User: A lone tryptophan sits in the mostly helical binding site on this Simiduia dehydrogenase. What suits an antibody Fv there?

Target: MSQPTTYLQHHIALINELISVAEKLLAMNTLREPQQEALYEQLQQLAKADADEDFYVLGQSILVKIVAAWPQLTPNISRDLFWFFGGDCLQYMPDEEIANYQALDEARHVADSADQPFDIATEKAKIFGLH

Starting Fv: VH: EVQLVESGGGLVQPGGSLRLSCAASGFSLSLYNVSWVRQAPGKGLEWVSVIYLKEPNLYADSVKGRFTISRHNSKNTLYLQMNSLRAEDTAVYYCARLYRNQHVWGQGTTVTVSS VL: DIVMTQSPSFLSASVGDRVTITCRASQGFYSIFAWYQQKPGKAPKLLIYADTTLQSGVPSRFSGSGSGTEFTLTISSLQPEDFATYYCQQSNGYSPRTFGQGTKLEIK

The two are predicted to dock like this:
Amino acid sequence: MSQPTTYLQHHIALINELISVAEKLLAMNTLREPQQEALYEQLQQLAKADADEDFYVLGQSILVKIVAAWPQLTPNISRDLFWFFGGDCLQYMPDEEIANYQALDEARHVADSADQPFDIATEKAKIFGLH
Amino acid sequence: EVQLVESGGGLVQPGGSLRLSCAASGFSLSLYNVSWVRQAPGKGLEWVSVIYLKEPNLYADSVKGRFTISRHNSKNTLYLQMNSLRAEDTAVYYCARLYRNQHVWGQGTTVTVSS
Amino acid sequence: DIVMTQSPSFLSASVGDRVTITCRASQGFYSIFAWYQQKPGKAPKLLIYADTTLQSGVPSRFSGSGSGTEFTLTISSLQPEDFATYYCQQSNGYSPRTFGQGTKLEIK
Repeated sequence: MSQPTTYLQHHIALINELISVAEKLLAMNTLREPQQEALYEQLQQLAKADADEDFYVLGQSILVKIVAAWPQLTPNISRDLFWFFGGDCLQYMPDEEIANYQALDEARHVADSADQPFDIATEKAKIFGLH
Repeated sequence: EVQLVESGGGLVQPGGSLRLSCAASGFSLSLYNVSWVRQAPGKGLEWVSVIYLKEPNLYADSVKGRFTISRHNSKNTLYLQMNSLRAEDTAVYYCARLYRNQHVWGQGTTVTVSS
Repeated sequence: DIVMTQSPSFLSASVGDRVTITCRASQGFYSIFAWYQQKPGKAPKLLIYADTTLQSGVPSRFSGSGSGTEFTLTISSLQPEDFATYYCQQSNGYSPRTFGQGTKLEIK
């Protein structure tokens, strides 16, 4: 078993997956969409940024604007990213989903405090009741 | 069905205290960011304070150190404790859930600070 | 704090006119803008969110535009029911939401 992916690494990977989908959508589009092209460039810069305070402000702003202005990309935004960036992204999350992510954060905090490994995928399946 | 209802407004002398309440129904207060916004007579809207899910509570500079936002999850109620009140705090105070495009405002409660 | 400046503060116009209200933030390339309408004795009503997106149920004569620190609300053909005060509002998702000082629109 490889070393666990960190919480930050997990979300950077999800950003890069979103970038890949955005590239495909732009390549398939016969019309120039300047706002969508600008959002794509901002996503690329987000994936390269240091994870400081501005990173989270930028990330939540990008995602909110994608939901508003880029409907073809929106379904490909991981729900983990909405919770991770927080801020105005939380407006897109139903109450049950917010409660599930709050429980996941508590489980991660408990594991971290006990110096125990935290497998995001396993704990999500358990807490979210994926059937 | 989603509602916010403010109460606790009234007339108070400068330097006095009041506690505003905002009862939420139709949703769990613990799952949303919720704000206090005020409007002085004949003036514009002024954000006062917010209680966040994931972030520290924040206050407008004009009220820092004097006002405290809090909530009681089992009562599904938001509070604004206002101390050291000044004439410029006179306003209609709204609680508001301003996230998601389903914005919810209360009817407002009036605070008058006058000697 | 981000200072929000609306222009004009007061506007008088006739039914059928095209009116434009501008809002400028002192900073905030990451900010997300909204526009509200408030009629006397009523709580504010959301018109535009996420910079340019029209809220459901709002007439299509309302539109938002802009980028960076300057945003504009346009009413393409003013109606009698559009008499109100209009506020812009910004958020970066983390710091306090701030409102512009308002624009009172009177219809001649």

Reply: All structures and outcomes here are computed, not measured. Numbering runs sequentially along each chain.

User: What about heavy-chain Leu29Ser with light-chain Asn92His and Arg97His?

Reply: Leu29 has no steady contact, Asn92 touches target Val57 and Gln60, and Arg97 salt-bridges target Asp88. The mutant scores below the start. It has no reliable pose, so blaming the lost charge pair is only inference.

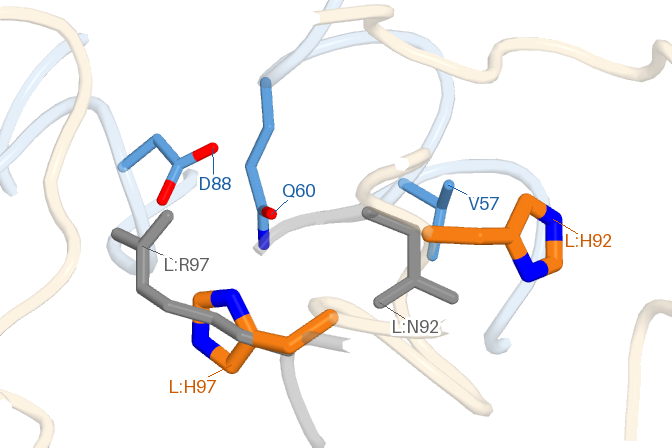
Light-chain Asn92His and Arg97His (old gray, new orange) with target Val57, Gln60 and Asp88 (blue). Only one of the repeated predictions is pictured each time, with dashes for its possible hydrogen bonds; the description keeps to bonds found in a majority of the models.

User: Heavy-chain Leu53Asn and Arg100Trp, with light-chain Tyr94Leu?

Reply: Leu53 packs against target Leu90 and Ile98, Arg100 hydrogen-bonds target Gln91, and Tyr94 meets target Tyr56, Val57 and Phe85. Predicted binding is worse. Placement is uncertain, though polar asparagine may suit that hydrophobic patch poorly.

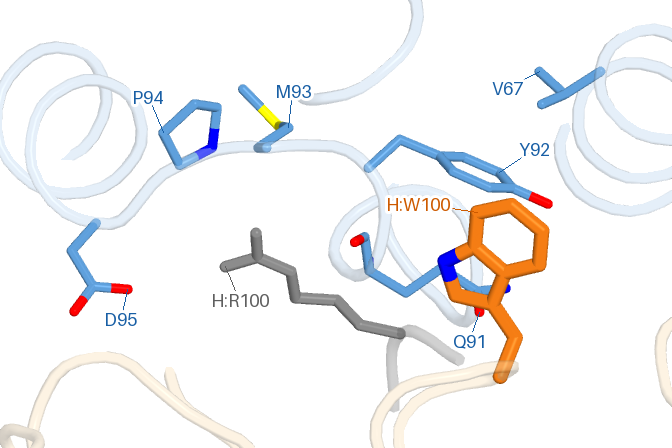
Heavy-chain Arg100Trp near target Gln91 and Tyr92.

User: Light-chain Ile32Leu, Asp51Leu and Asn92Tyr?

Reply: Ile32 rests on target Ser61 and Val64, Asp51 salt-bridges target Lys65, and Asn92 touches target Val57 and Gln60. This scores below the start, without a dependable pose. Leucine's inability to pair with lysine may contribute.

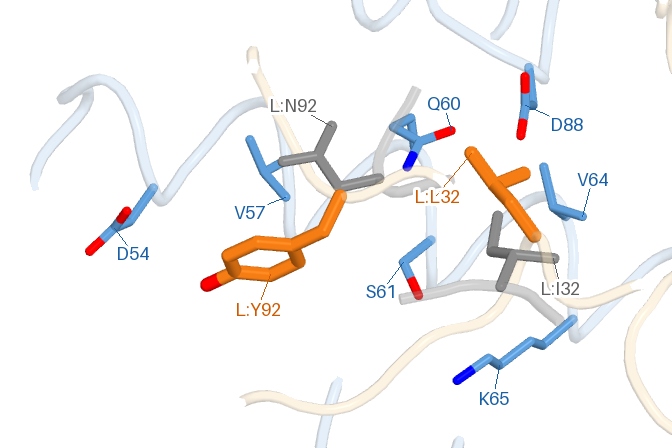
Light-chain Ile32Leu and Asn92Tyr near target Val57, Ser61 and Val64.

User: Heavy-chain Leu29Ser, Glu55Gln and Arg100Gln?

Reply: Only Arg100 has a steady partner, target Gln91. The mutant scores far above the start and becomes the running best. Ser29 grazes target Asp95, Gln55 hydrogen-bonds target Gly87's backbone, and Gln100 keeps a backbone bond to Gln91. Heavy-chain Ser30 and Asn33 gain bonds to target Asp95 and Asp88, while heavy-chain Leu31 loses its packing. The added hydrogen bonds probably help, but no single change can take credit.

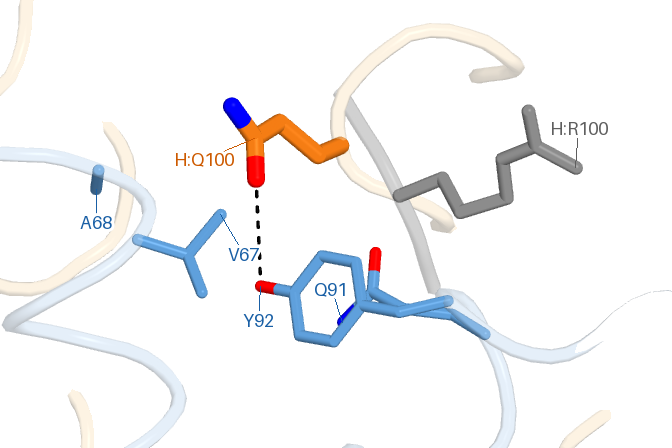
Heavy-chain Arg100Gln near target Gln91 and Tyr92.

User: Heavy-chain Lys54Arg with light-chain Tyr30Phe and Ala50Arg?

Reply: Lys54 lies against target Trp83 and bonds its backbone, Tyr30 contacts the target helix from Asp54 to Ser61, and Ala50 grazes target Ala68. This is predicted to bind far worse. No trustworthy pose emerges; the bulkier arginines may not fit.

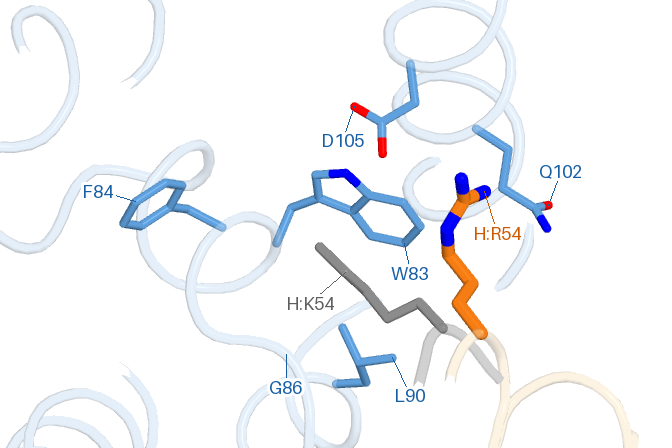
Heavy-chain Lys54Arg near target Trp83 and Leu90.

User: Heavy-chain Gln100Tyr with light-chain Ala50Leu and Asn92Phe?

Reply: The old residues touch target Gln91, Ala68 and Val57, respectively. The mutant falls far below the running best and cannot be placed reliably. All three side chains grow, so crowding is plausible.

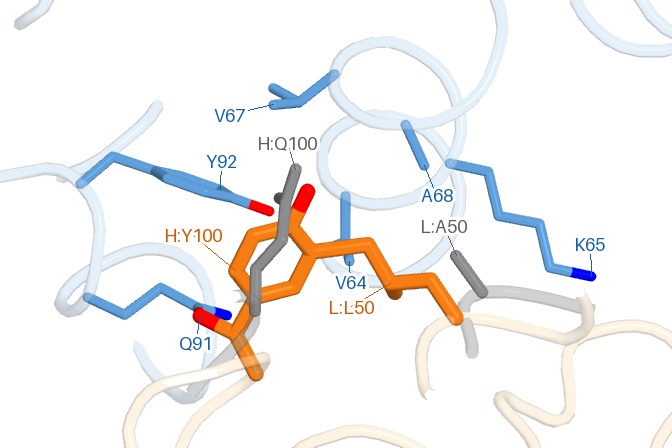
Heavy-chain Gln100Tyr and light-chain Ala50Leu near target Ala68 and Gln91.

User: Heavy-chain Val34Ile with light-chain Tyr94Arg and Ser95Lys?

Reply: Only Tyr94 makes steady contact, with target Tyr56 and Val57. Predicted binding worsens. Arg94 lies against target Glu53 and Val57, while Ile34 and Lys95 find no partner. Heavy-chain Ser30 and Asn33 lose their bonds to the target aspartates, which may explain the drop.

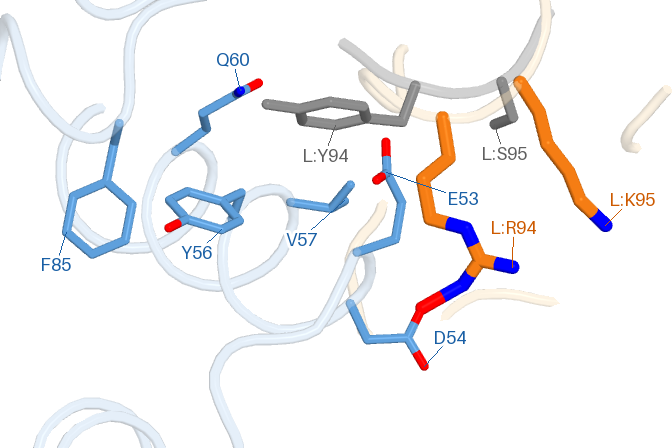
Light-chain Tyr94Arg and Ser95Lys near target Glu53, Tyr56 and Val57.

User: Heavy-chain Ser28Thr and Tyr32Phe with light-chain Tyr94Arg?

Reply: Ser28 grazes target Asp95, Tyr32 has no steady contact, and Tyr94 rests on target Tyr56 and Val57. This scores above the running best and replaces it. Thr28 and Phe32 add no contacts, but Arg94 keeps the packing, salt-bridges target Glu53 and bonds target Phe85's backbone. That pairing may help, though the previous mutant suggests it depends on the accompanying changes.

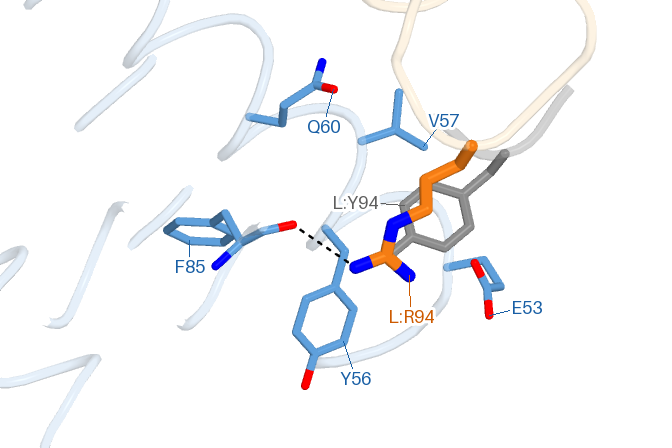
Light-chain Tyr94Arg near target Glu53, Tyr56 and Phe85.

User: Heavy-chain Leu53Val with light-chain Ser31Asn and Gly93Tyr?

Reply: Leu53 nestles among target Trp83, Leu90 and Ile98, Ser31's backbone bonds target Lys65, and Gly93 skims target Gln60 and Gly87. The result is far below the running best, with no credible pose. Valine may be too short, or tyrosine too large.

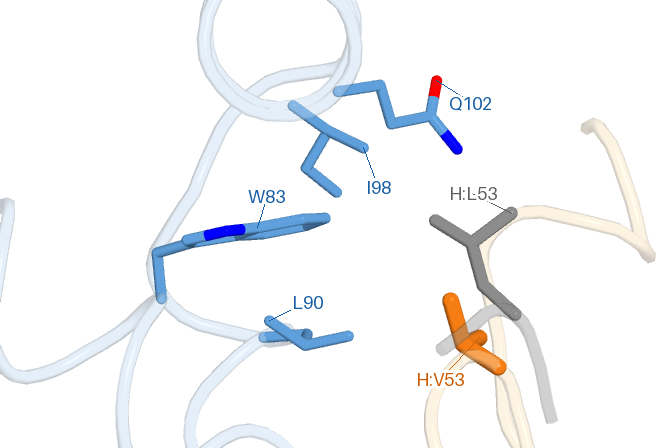
Heavy-chain Leu53Val near target Trp83, Leu90 and Ile98.

User: Heavy-chain Lys54Phe and Gln55Lys?

Reply: Both old residues hydrogen-bond the target backbone, Lys54 at Trp83 and Phe84, Gln55 at Gly87. The pair is predicted to bind far worse. Phe54 leans on target Trp83 and Gln102, and Lys55 has no steady partner. Aromatic packing apparently cannot replace those bonds.

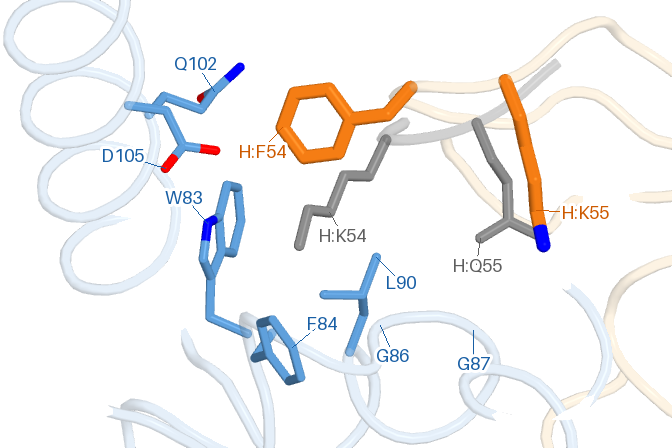
Heavy-chain Lys54Phe and Gln55Lys near target Trp83, Gly87 and Gln102.

User: Heavy-chain Phe32Tyr and Gln100Leu with light-chain Asn92His?

Reply: Phe32 lacks steady contacts, Gln100 bonds target Gln91 and Tyr92, and Asn92 touches target Val57 and bonds target Gln60. This scores far below the running best. Tyr32 grazes target Asp95, Leu100 meets target Val64 and Asp88, and His92 keeps only Val57. Lost hydrogen bonds, including some from heavy-chain Ser30 and Asn33, are the likely cost.

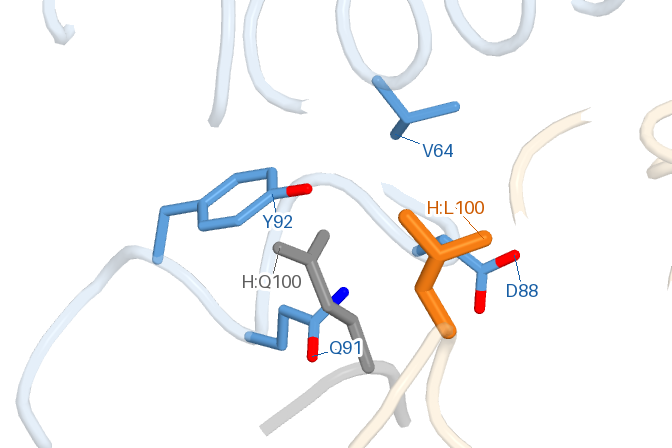
Heavy-chain Gln100Leu near target Val64, Asp88 and Gln91.

User: Light-chain Phe29Tyr and Thr52His?

Reply: Phe29 has no steady partner, and Thr52 bonds target Gln35. The mutant scores about level with the running best, which stays. Tyr29 remains unengaged, His52 merely brushes Gln35, and heavy-chain Asn101 gains a bond to target Gln91. The Gln35 bond seems dispensable or compensated.

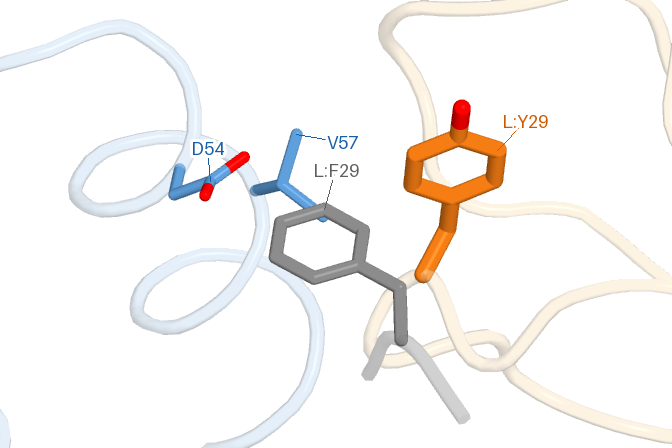
Light-chain Phe29Tyr near target Asp54 and Val57.

User: Heavy-chain Ser29Leu with light-chain Phe29Ile and Arg94Tyr?

Reply: Ser29 grazes target Asp95, Phe29 is unengaged, and Arg94 contacts target Glu53, Tyr56, Val57 and Phe85. Predicted binding is far worse. Leu29 and Ile29 make no steady contact, Tyr94 packs without the salt bridge, and heavy-chain Ser30 loses its bonds to Asp95. Either loss could matter.

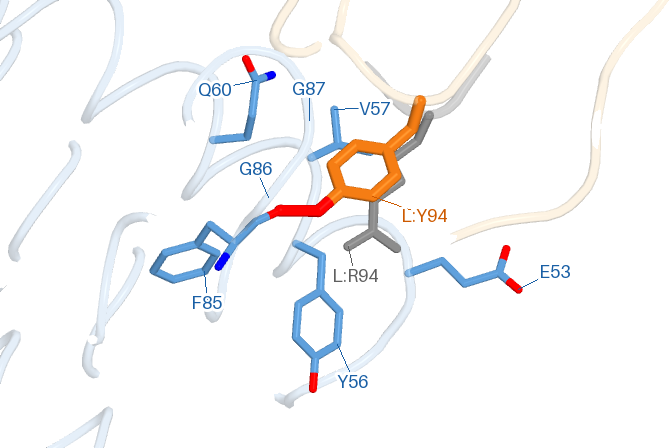
Light-chain Arg94Tyr near target Glu53, Tyr56 and Val57.

User: Heavy-chain Tyr99Leu with light-chain Ser95Thr?

Reply: Tyr99 rests on target Gln91; Ser95 has no steady contact. This scores above the running best and is carried forward. Leu99 packs against target Asp88 and Gln91, while Thr95 stays unengaged. Heavy-chain Asn101 now bonds Gln91 and light-chain Thr53 reaches target Ala68, though heavy-chain Gln100 releases target Tyr92. The smaller leucine may let the loop settle, but neither change is tested alone.

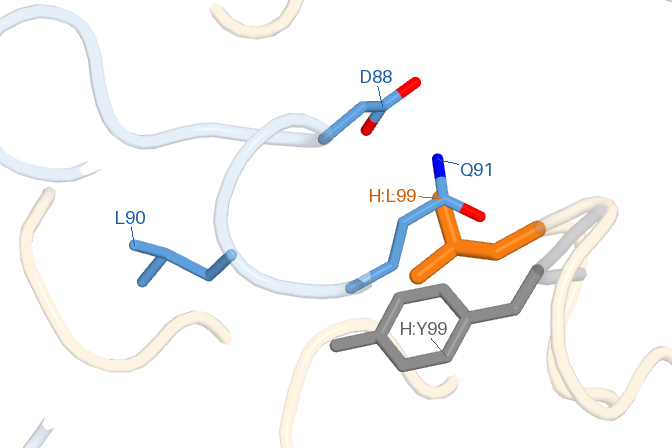
Heavy-chain Tyr99Leu near target Asp88, Leu90 and Gln91.

User: Heavy-chain Phe32Gln and Asn101Pro with light-chain Tyr49Ile?

Reply: Phe32 now covers target Leu90 and Ile98, Asn101's backbone bonds target Gln91, and framework Tyr49 rests on target Ala68. The mutant is predicted to bind worse. Gln32 bonds Leu90's backbone but misses Ile98, Pro101 touches target Gln91 and Tyr92 without bonding, and Ile49 only skims Ala68. Thinner packing and proline's missing backbone donor may be responsible.

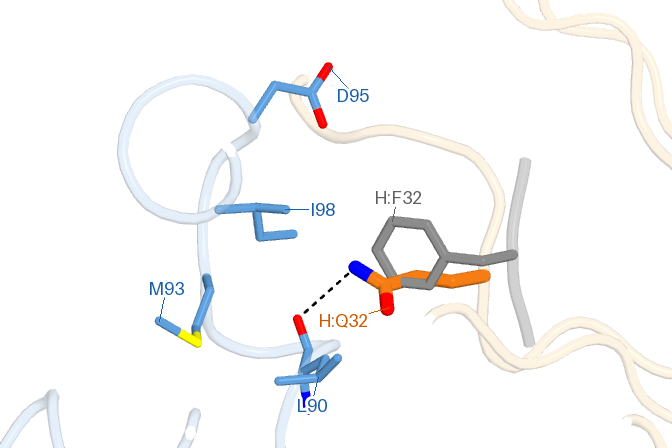
Heavy-chain Phe32Gln near target Leu90 and Ile98.

User: Which design is best overall?

Reply: The one combining heavy-chain Ser28Thr, Leu29Ser, Tyr32Phe, Glu55Gln, Tyr99Leu and Arg100Gln with light-chain Tyr94Arg and Ser95Thr. It scores far above the start, with a confidently modelled interface.

Final Fv: VH: EVQLVESGGGLVQPGGSLRLSCAASGFTSSLFNVSWVRQAPGKGLEWVSVIYLKQPNLYADSVKGRFTISRHNSKNTLYLQMNSLRAEDTAVYYCARLLQNQHVWGQGTTVTVSS VL: DIVMTQSPSFLSASVGDRVTITCRASQGFYSIFAWYQQKPGKAPKLLIYADTTLQSGVPSRFSGSGSGTEFTLTISSLQPEDFATYYCQQSNGRTPRTFGQGTKLEIK

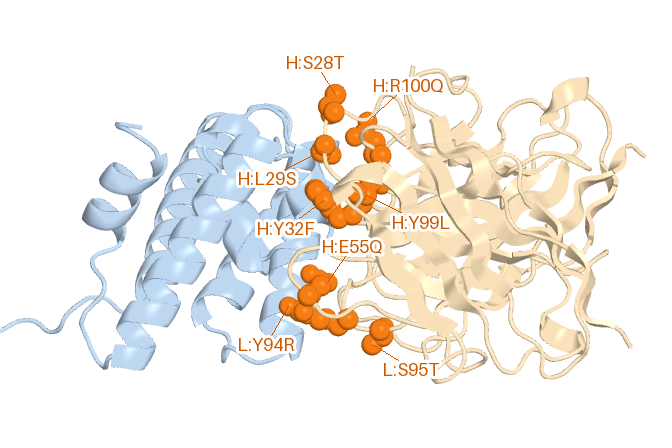
The final complex, target pale blue and binder pale orange, with changed side chains as orange spheres.

User: What does this target want from a binder?

Reply: The predictions favor hydrogen bonds around a small hydrophobic patch. Heavy-chain Phe32 and Leu53 cover target Leu90 and Ile98. Polar heavy-chain Ser30 and Asn33 bond target Asp95 and Asp88, while long donors, heavy-chain Lys54 and Gln55, reach the target backbone at Trp83, Phe84 and Gly87. Heavy-chain Leu99 and Asn101 hold target Gln91.

Acidic light-chain Asp51 pairs with target Lys65, and light-chain Tyr30, Ile32 and Tyr49 pack along that helix. Light-chain Arg94 sits by target Glu53, though the final model shows packing without a salt bridge.

The predictions disfavor large hydrophobic residues at heavy-chain 29 and 100, rings at light-chain 92, bulk at light-chain 50, and replacing heavy-chain Leu53 or Lys54. Because the changes come in groups, each preference remains an inference.